An antibody Fv against a bacterial glutathione transferase

The starting design is an antibody Fv lying across a mostly helical face of a bacterial glutathione transferase. Nothing here is measured; every structure and outcome is a computed prediction.

Target: FYRVQREYLEELYPDTAIYPKDIQARARARQIQAWLRSDLVALRTERPTDVIFIQPKSTPLSEEGKKAAEKLFFVAEKLLASDAEFLFGSWSIVDAELALMLQRLIQNGDAVSERLKNYALQQWQRPSVQKWLALRHK

Starting design: VH: EVQLVESGGGLVQPGRSLRLSCAASGFTFRLIPMHWVRQAPGKGLEWVSGIKYNGDNTDYADSVKGRFTISRDNAKNSLYLQMNSLRAEDTALYYCAKTFDISPSPEDRGEYWGQGTLVTVSS VL: DIQMTQSPSSLSASVGDRVTITCRASQSIDDYLNWFQHKPGKAPKLLIYGADALQSGVPSRFSGSGSGTDFTLTISSLQPEDFATYYCQQWPYNLRWTFGQGTKLEIK

In silico complex, binder last:
């Protein structure tokens, strides 16, 4: 008995459609993906996806939350150097996942650089991301 | 509920100016790109201008470039269109539109338009 | 610049008919295509976003398909309230929007 469908883009599209085609780029994409799923625990706890789908949190980030956010910003800025539109030259699922992590802060009104804010908000305009977001909160 | 209410339309002579306003509510206006679209009598829809969430990037249709200026005030949840050097061909119903965003309610998601404000440019 | 060409420019059909309207982009736009219904005196109403996703509150008789350059809006069983002009719209991740010229649908 399942009332909730898996809502990951991976379940909506085959791997060849949502990952970089280059083998080295795909391996790096999976590294970033694994990092986003396993690190930044304080940020994930204090800014859950409820911020995006339900309402902002009024509680300021703890020191652990701030450190996690700073780590996210540092890594994202390096990955998106030179005003890159996407992590790997064209859109991939990892762009959606990085954007979602940033959106936990942006939608809450926490401080985020204009560079990262612009990147994350641009991903929201992609139809595949909008279709995925529509499924997550039926 | 997403609401977009345009105002500032009216009858104006060629060469004069008008400023249109759009009051927005029901979404996080400060994070959403906004657009103006118009429809001249007997014609189809024509995109006029767009502006990014923070106002630092704008774009215009060739037919209005250099004459129209889009702007926004995120503190007031308001979008504006300053229309200078108006011409008869600018006569149209002007719509304010928001692009897609996330909403807790499925019926509030997606692209929404206001009812429009009429601009008539005539001698 | 991308040009969007709709076909046909107008058509008449009876209640219950299956109607198809096509939209062709001058270059690939992936699935960045919306379909709108526009009735005189009303705000344009989004029907389909991302080529094939049904907007909330839109009847299931409306469907969309296509990707790249060729897109189709289908009404499976035409109703009297479907009399309107239908537009396709290209919405890039940058700021510029482009509309097709419209298709007037008249109910016999």
């Amino acid at each position: 008995f399942y009332r909730v469908q898996r809502e990951y883009l991976e379940e909506l599209y085959p791997d060849t459609a949502i990952y970089p085609k280059d083998i080295q780029a795909r391996a790096r994409a999976r590294q970033i993906q694994a990092w986003l799923r396993s690190d930044l625990v304080a940020l994930r706890t204090e800014r859950p996806t409820d911020v995006i789908f339900i309402q902002p949190k009024s509680t300021p980030l703890s020191e652990e939350g701030k450190k996690a956010a700073e780590k996210l910003f540092f890594v994202a800025e390096k990955l998106l150097a030179s005003d890159a539109e996407f992590l790997f030259g064209s859109w991939s699922i990892v762009d959606a996942e990085l954007a979602l992590m940033l959106q936990r802060l942006i939608q809450n009104g926490d401080a985020v650089s204009e560079r990262l804010k612009n990147y994350a908000l641009q991903q929201w305009q992609r139809p595949s991301v909008q279709k995925w977001l529509a499924l997550r909160h039926k | 509920e997403v609401q977009l209410v345009e105002s500032g339309g009216g009858l104006v002579q060629p060469g004069r100016s008008l400023r249109l306003s759009c009051a927005a509510s029901g979404f996080t206006f400060r994070l959403i790109p906004m657009h103006w679209v118009r429809q001249a009598p007997g014609k189809g829809l024509e995109w006029v201008s767009g502006i990014k969430y923070n106002g630092d990037n704008t774009d215009y249709a060739d037919s209005v470039k250099g004459r129209f200026t889009i702007s926004r005030d995120n503190a007031k949840n308001s979008l504006y269109l300053q229309m200078n050097s108006l011409r008869a061909e600018d006569t149209a119903l002007y719509y304010c539109a928001k692009t897609f965003d996330i909403s807790p309610s499925p019926e509030d998601r997606g692209e929404y338009w206001g009812q429009g404000t009429l601009v008539t440019v005539s001698s | 610049d991308i040009q969007m060409t709709q076909s046909p420019s107008s058509l008449s059909a009876s209640v219950g008919d299956r109607v198809t309207i096509t939209c062709r982009a001058s270059q690939s736009i992936d699935d960045y295509l919306n379909w709108f219904q526009h009735k005189p005196g009303k705000a344009p109403k989004l029907l389909i976003y991302g080529a094939d996703a049904l907007q909330s509150g839109v009847p299931s008789r409306f469907s969309g398909s296509g990707s790249g350059t060729d897109f189709t809006l289908t009404i499976s069983s035409l109703q009297p309230e479907d009399f309107a002009t239908y537009y396709c719209q290209q919405w890039p991740y940058n700021l510029r929007w482009t509309f097709g010229q419209g298709t007037k649908l008249e109910i016999k």

Numbering is sequential along each chain, and residues without a heavy-chain or light-chain label belong to the target. Heavy-chain Leu31 and Tyr53 meet at target Leu121, while heavy-chain Ile102 rests against a hydrophobic patch of target Ile52, Phe53, Trp124 and Leu133. The light chain gathers around Pro127 and Lys131, pairing the lysine with light-chain Asp31 and Asp52.

The first variant puts phenylalanine in place of light-chain Trp91, in CDR-L3. In summary, it is a predicted improvement and becomes the running best. The smaller ring keeps Pro127 but loses Gln125, and the backbone hydrogen bond from heavy-chain Phe100 to Gln125 also goes. These contacts do not explain the gain.

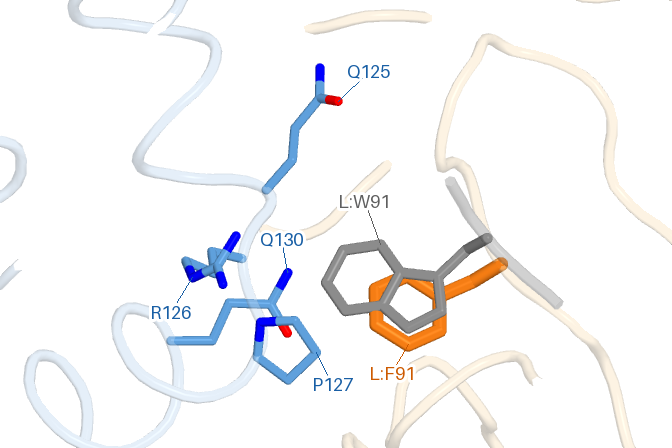
Phenylalanine (orange) in place of light-chain Trp91 (gray), with target Gln125 and Pro127 (blue). Here and below, any dashes link polar atoms that lie close in one sampled model; some don't hold up in repeat predictions, and the text doesn't count them.

Next come phenylalanine in place of light-chain Tyr32, leucine in place of light-chain Tyr49 and isoleucine in place of light-chain Ala53. Think of these as a large downgrade to predicted binding. The original residues cover Arg126, Pro127, Gln130 and Lys131. The variant cannot be placed reliably, and no single mutation can take the blame.

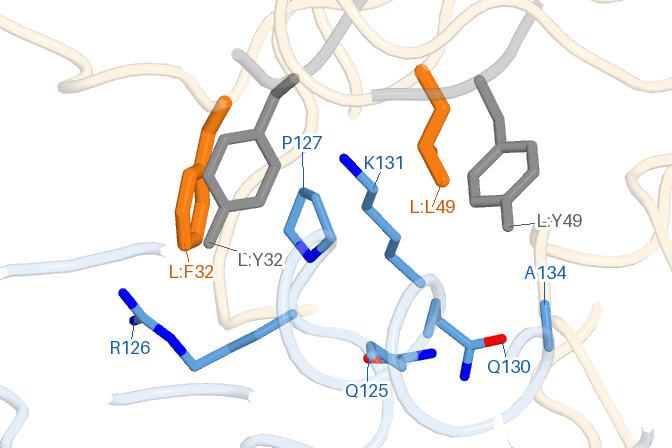
Phenylalanine and leucine in place of light-chain Tyr32 and Tyr49, with target Arg126, Pro127, Gln130 and Lys131.

Another variant has glutamate in place of both heavy-chain Pro104 and light-chain Asp31, and aspartate in place of light-chain Tyr93. Next to the running best, it is predicted to bind far worse. Beforehand, the proline touches Ile54, the aspartate pairs with Lys131 and the tyrosine grazes Gln125. The new arrangement is too uncertain to interpret.

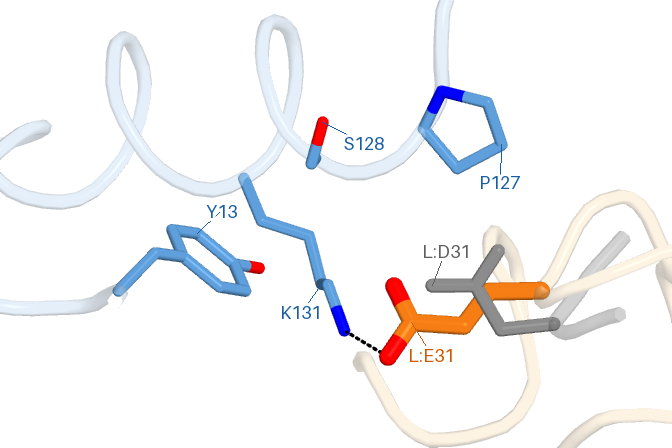
Glutamate in place of light-chain Asp31, with target Pro127 and Lys131.

With the running best as the baseline, serine in place of heavy-chain Asn54 and glycine in place of heavy-chain Arg109 lower predicted affinity. The asparagine's hydrogen bond to Glu114 fades to a glancing contact, and the arginine's bonds to His137 and the Ala134 backbone disappear. The shorter residues probably lack the reach, though either loss could be responsible.

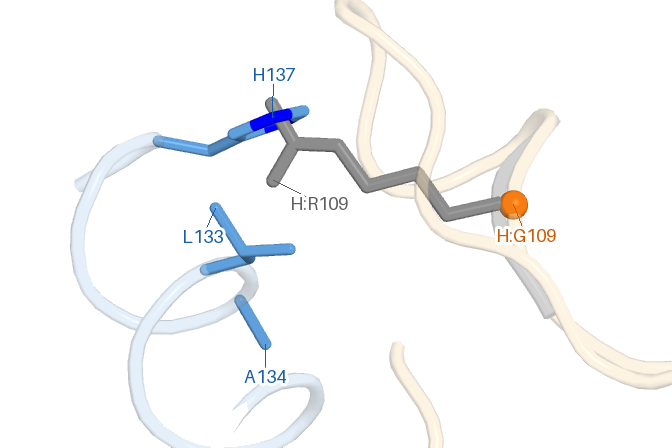
Glycine in place of heavy-chain Arg109, with target Ala134 and His137.

Now take phenylalanine in place of heavy-chain Tyr53, isoleucine in place of heavy-chain Phe100 and serine in place of light-chain Tyr32. The prediction amounts to a large setback. Gone are the hydroxyl that bonds to Glu114 and the rings against Gln130, Arg126 and Pro127. Lost aromatic packing is a plausible cause, but there is no dependable structure to check.

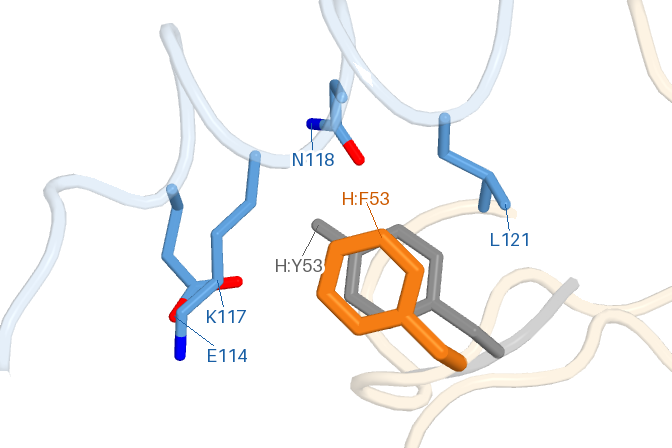
Phenylalanine in place of heavy-chain Tyr53, with target Glu114, Asn118 and Leu121.

The following variant carries tryptophan in place of heavy-chain Tyr53, proline in place of heavy-chain Ile102 and leucine in place of heavy-chain Pro106. Consider it an upgrade to modelled binding, with all three carried forward. The tryptophan trades a hydrogen bond to Glu114 for one to Asn118 and lies along Leu121 and Gln122. In CDR-H3, the new proline keeps Trp124 and exchanges Gln107 and Leu133 for Ile52 and Phe53, while the leucine inherits the His137 contact. Heavy-chain Lys52 also gains a hydrogen bond to Gln122. A better fit to the helix or the hydrophobic patch could explain the result.

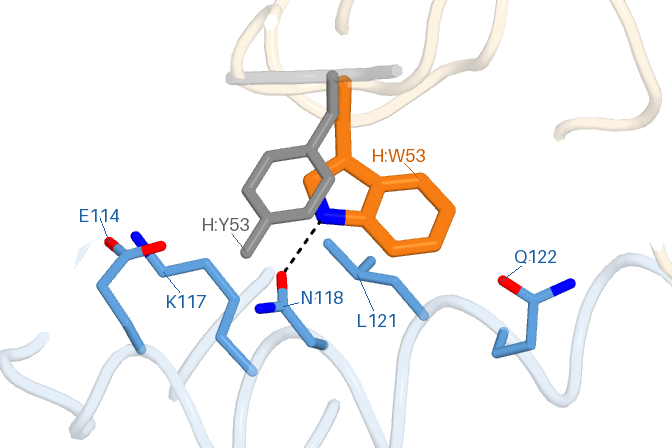
Tryptophan in place of heavy-chain Tyr53, with target Asn118, Leu121 and Gln122.

Beside the new running best, a variant with serine in place of light-chain Tyr93 is expected to bind about equally well. Packing against Glu85, Phe86 and Gln122 goes, but the backbone hydrogen bond to Gln122 survives. The ring therefore looks dispensable. Tyrosine stays in the running best.

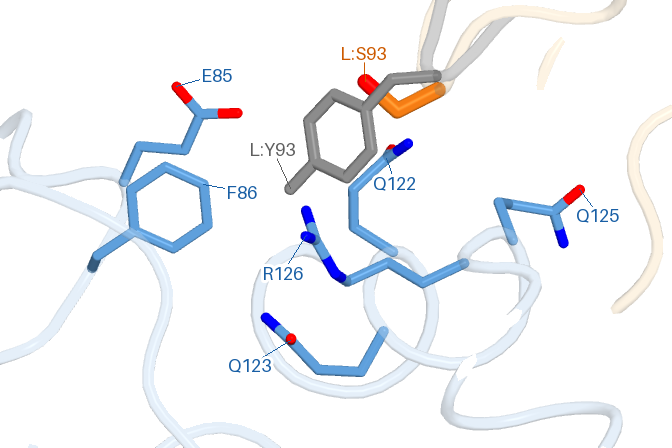
Serine in place of light-chain Tyr93, with target Glu85, Phe86 and Gln122.

From the same baseline, glycine in place of light-chain Tyr93 lowers computed affinity. This time the backbone bond goes too, leaving only a brush with Gln122, and heavy-chain Leu106 loses His137. Since serine is tolerated, the likely trouble is that glycine's flexibility unsettles CDR-L3.

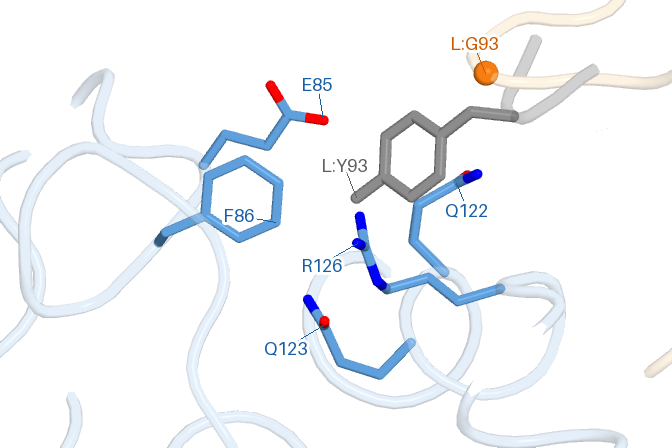
Glycine in place of light-chain Tyr93, with target Glu85, Phe86 and Gln122.

For leucine in place of heavy-chain Pro33, in CDR-H1, the summary is a large predicted setback. Either residue touches Gln125. Heavy-chain Leu31 loses Gln107, while heavy-chain Phe100 regains its backbone bond to Gln125. Such modest changes hardly explain the drop; proline may be holding the loop in shape.

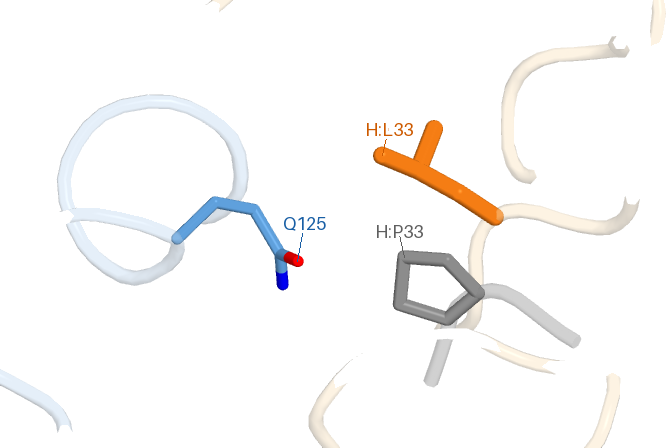
Leucine in place of heavy-chain Pro33, with target Gln125.

Think of valine in place of light-chain Gly50, in CDR-L2, as a severe downgrade to expected binding. The glycine backbone hydrogen-bonds to Lys131, whereas the variant finds no convincing position on the target. There may be no room for a branched side chain so close to the lysine.

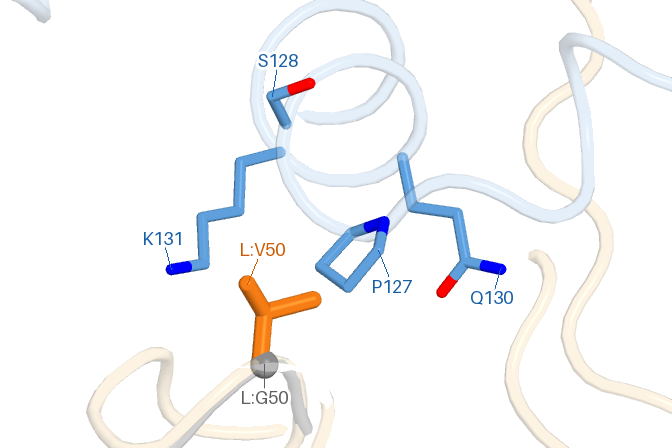
Valine in place of light-chain Gly50, laid onto the earlier design's pose, with target Pro127 and Lys131.

Nearby, a variant combines phenylalanine in place of light-chain Asp31, glutamate in place of light-chain Asp52 and leucine in place of light-chain Ala53. Compared with the running best, it is modelled to bind far worse. The original residues all engage Lys131, the aspartates through salt bridges. Removing a charge and adding bulk plausibly spoils that site, although the variant's own contacts are uncertain.

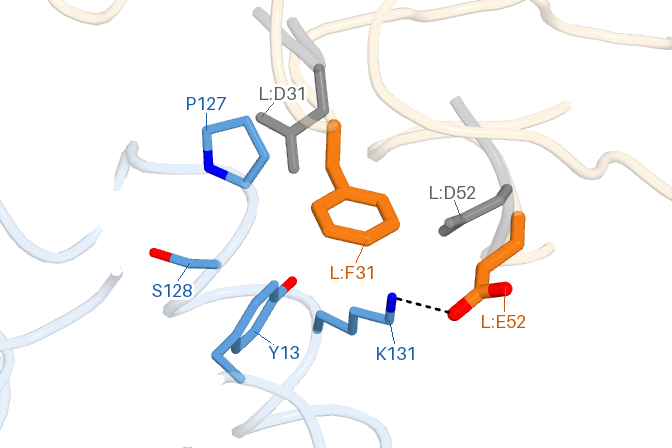
Phenylalanine and glutamate in place of light-chain Asp31 and Asp52, with target Pro127 and Lys131.

Relative to the running best, isoleucine in place of heavy-chain Phe100 plus arginine in place of light-chain Tyr93 reduces predicted affinity. The arginine forms a salt bridge with Glu85 and keeps the backbone bond to Gln122. The isoleucine retains Gln130 but loses Leu133, and heavy-chain Leu106 leaves His137. Lost packing may outweigh the new charge pair, but the mutations are not tested separately.

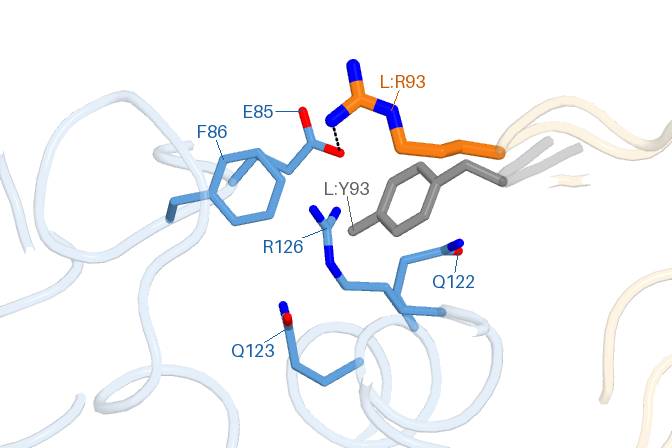
Arginine in place of light-chain Tyr93, with target Glu85, Phe86 and Gln122.

Then come arginine in place of heavy-chain Thr28 and asparagine in place of heavy-chain Asp108. In sum, this is a computed improvement, and both join the running best. Where threonine only skims Gln107, arginine packs against it and hydrogen-bonds to it and to the backbone of Val51 and Ile52. A long side chain ending in hydrogen-bond donors suits backbone carbonyls. Heavy-chain position 108 makes no lasting target contact before or after, so the arginine offers the visible explanation, though an indirect contribution from the asparagine remains possible.

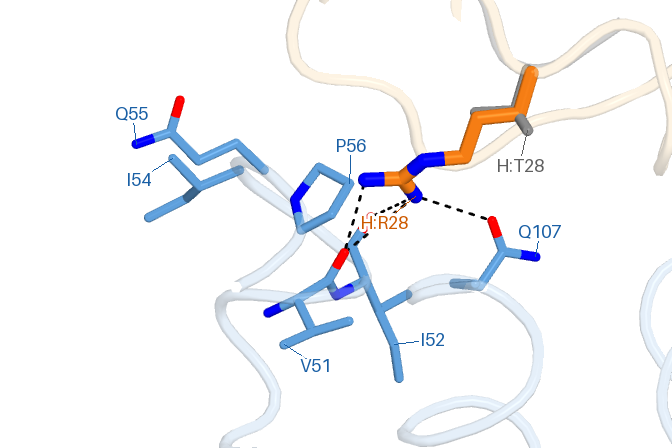
Arginine in place of heavy-chain Thr28, with target Val51, Ile52 and Gln107.

Regard glycine in place of light-chain Asp31 as a downgrade to predicted binding. The salt bridge to Lys131 vanishes, contact with Pro127 dwindles, and heavy-chain Lys52 loses its bond to Gln122. Made alone, this mutation supports a role for the aspartate, consistent with the combined variants that replace it.

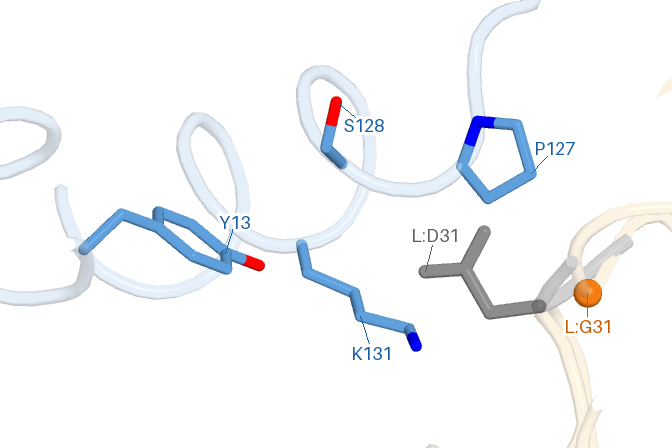
Glycine in place of light-chain Asp31, with target Pro127 and Lys131.

Next to the running best, a variant with isoleucine in place of heavy-chain Leu31 and leucine in place of heavy-chain Pro33 is predicted to bind worse. The isoleucine keeps Gln107 and Leu121 but misses Ile106, and the new leucine still meets Gln125. Heavy-chain Arg28 stops packing against Gln107. Because the proline mutation is unfavorable alone, this says little about the isoleucine.

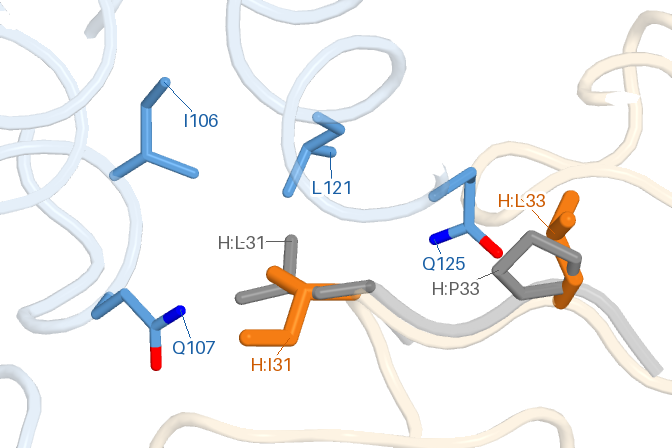
Isoleucine and leucine in place of heavy-chain Leu31 and Pro33, with target Ile106, Gln107, Leu121 and Gln125.

Taking the running best as the baseline, phenylalanine in place of heavy-chain Trp53 lowers modelled affinity. The ring still lies on Asn118 and Leu121, but shifts from Gln122 to Lys117 and loses the hydrogen bond to Asn118. Heavy-chain Lys52 also lets go of Gln122. The indole's breadth and its NH group probably both count.

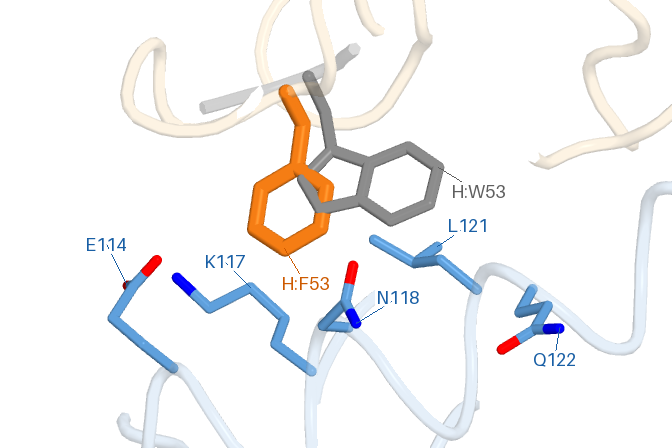
Phenylalanine in place of heavy-chain Trp53, with target Lys117, Asn118, Leu121 and Gln122.

The overall best carries heavy-chain Arg28, Trp53, Pro102, Leu106 and Asn108 with light-chain Phe91. It is predicted to bind far better than the starting design, through a confidently modelled interface.

Final design: VH: EVQLVESGGGLVQPGRSLRLSCAASGFRFRLIPMHWVRQAPGKGLEWVSGIKWNGDNTDYADSVKGRFTISRDNAKNSLYLQMNSLRAEDTALYYCAKTFDPSPSLENRGEYWGQGTLVTVSS VL: DIQMTQSPSSLSASVGDRVTITCRASQSIDDYLNWFQHKPGKAPKLLIYGADALQSGVPSRFSGSGSGTDFTLTISSLQPEDFATYYCQQFPYNLRWTFGQGTKLEIK

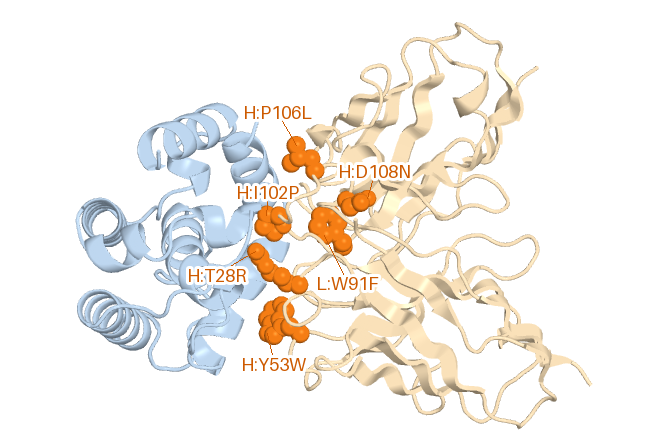
The final complex, with the target pale blue, the binder pale orange and side chains that differ from the start as orange spheres.

On the light chain, the predictions favor a compact acidic site for target Lys131, built from light-chain Asp31, Gly50 and Asp52. Around it they favor aromatic rings at light-chain positions 32, 49 and 91, with phenylalanine preferred to tryptophan at the last. Light-chain position 93 accepts tyrosine or serine, apparently contributing mainly its backbone bond to Gln122.

On the heavy chain, they favor tryptophan at 53 against Asn118 and Leu121, and proline at 33 beside Gln125. With evidence only from combined mutations, they also favor arginine at 28 reaching the target backbone, and nonpolar packing from heavy-chain Leu31, Phe100 and Pro102. The changes to avoid are added bulk or lost negative charge around target Lys131, glycine at light-chain 93, leucine at heavy-chain 33 and phenylalanine at heavy-chain 53.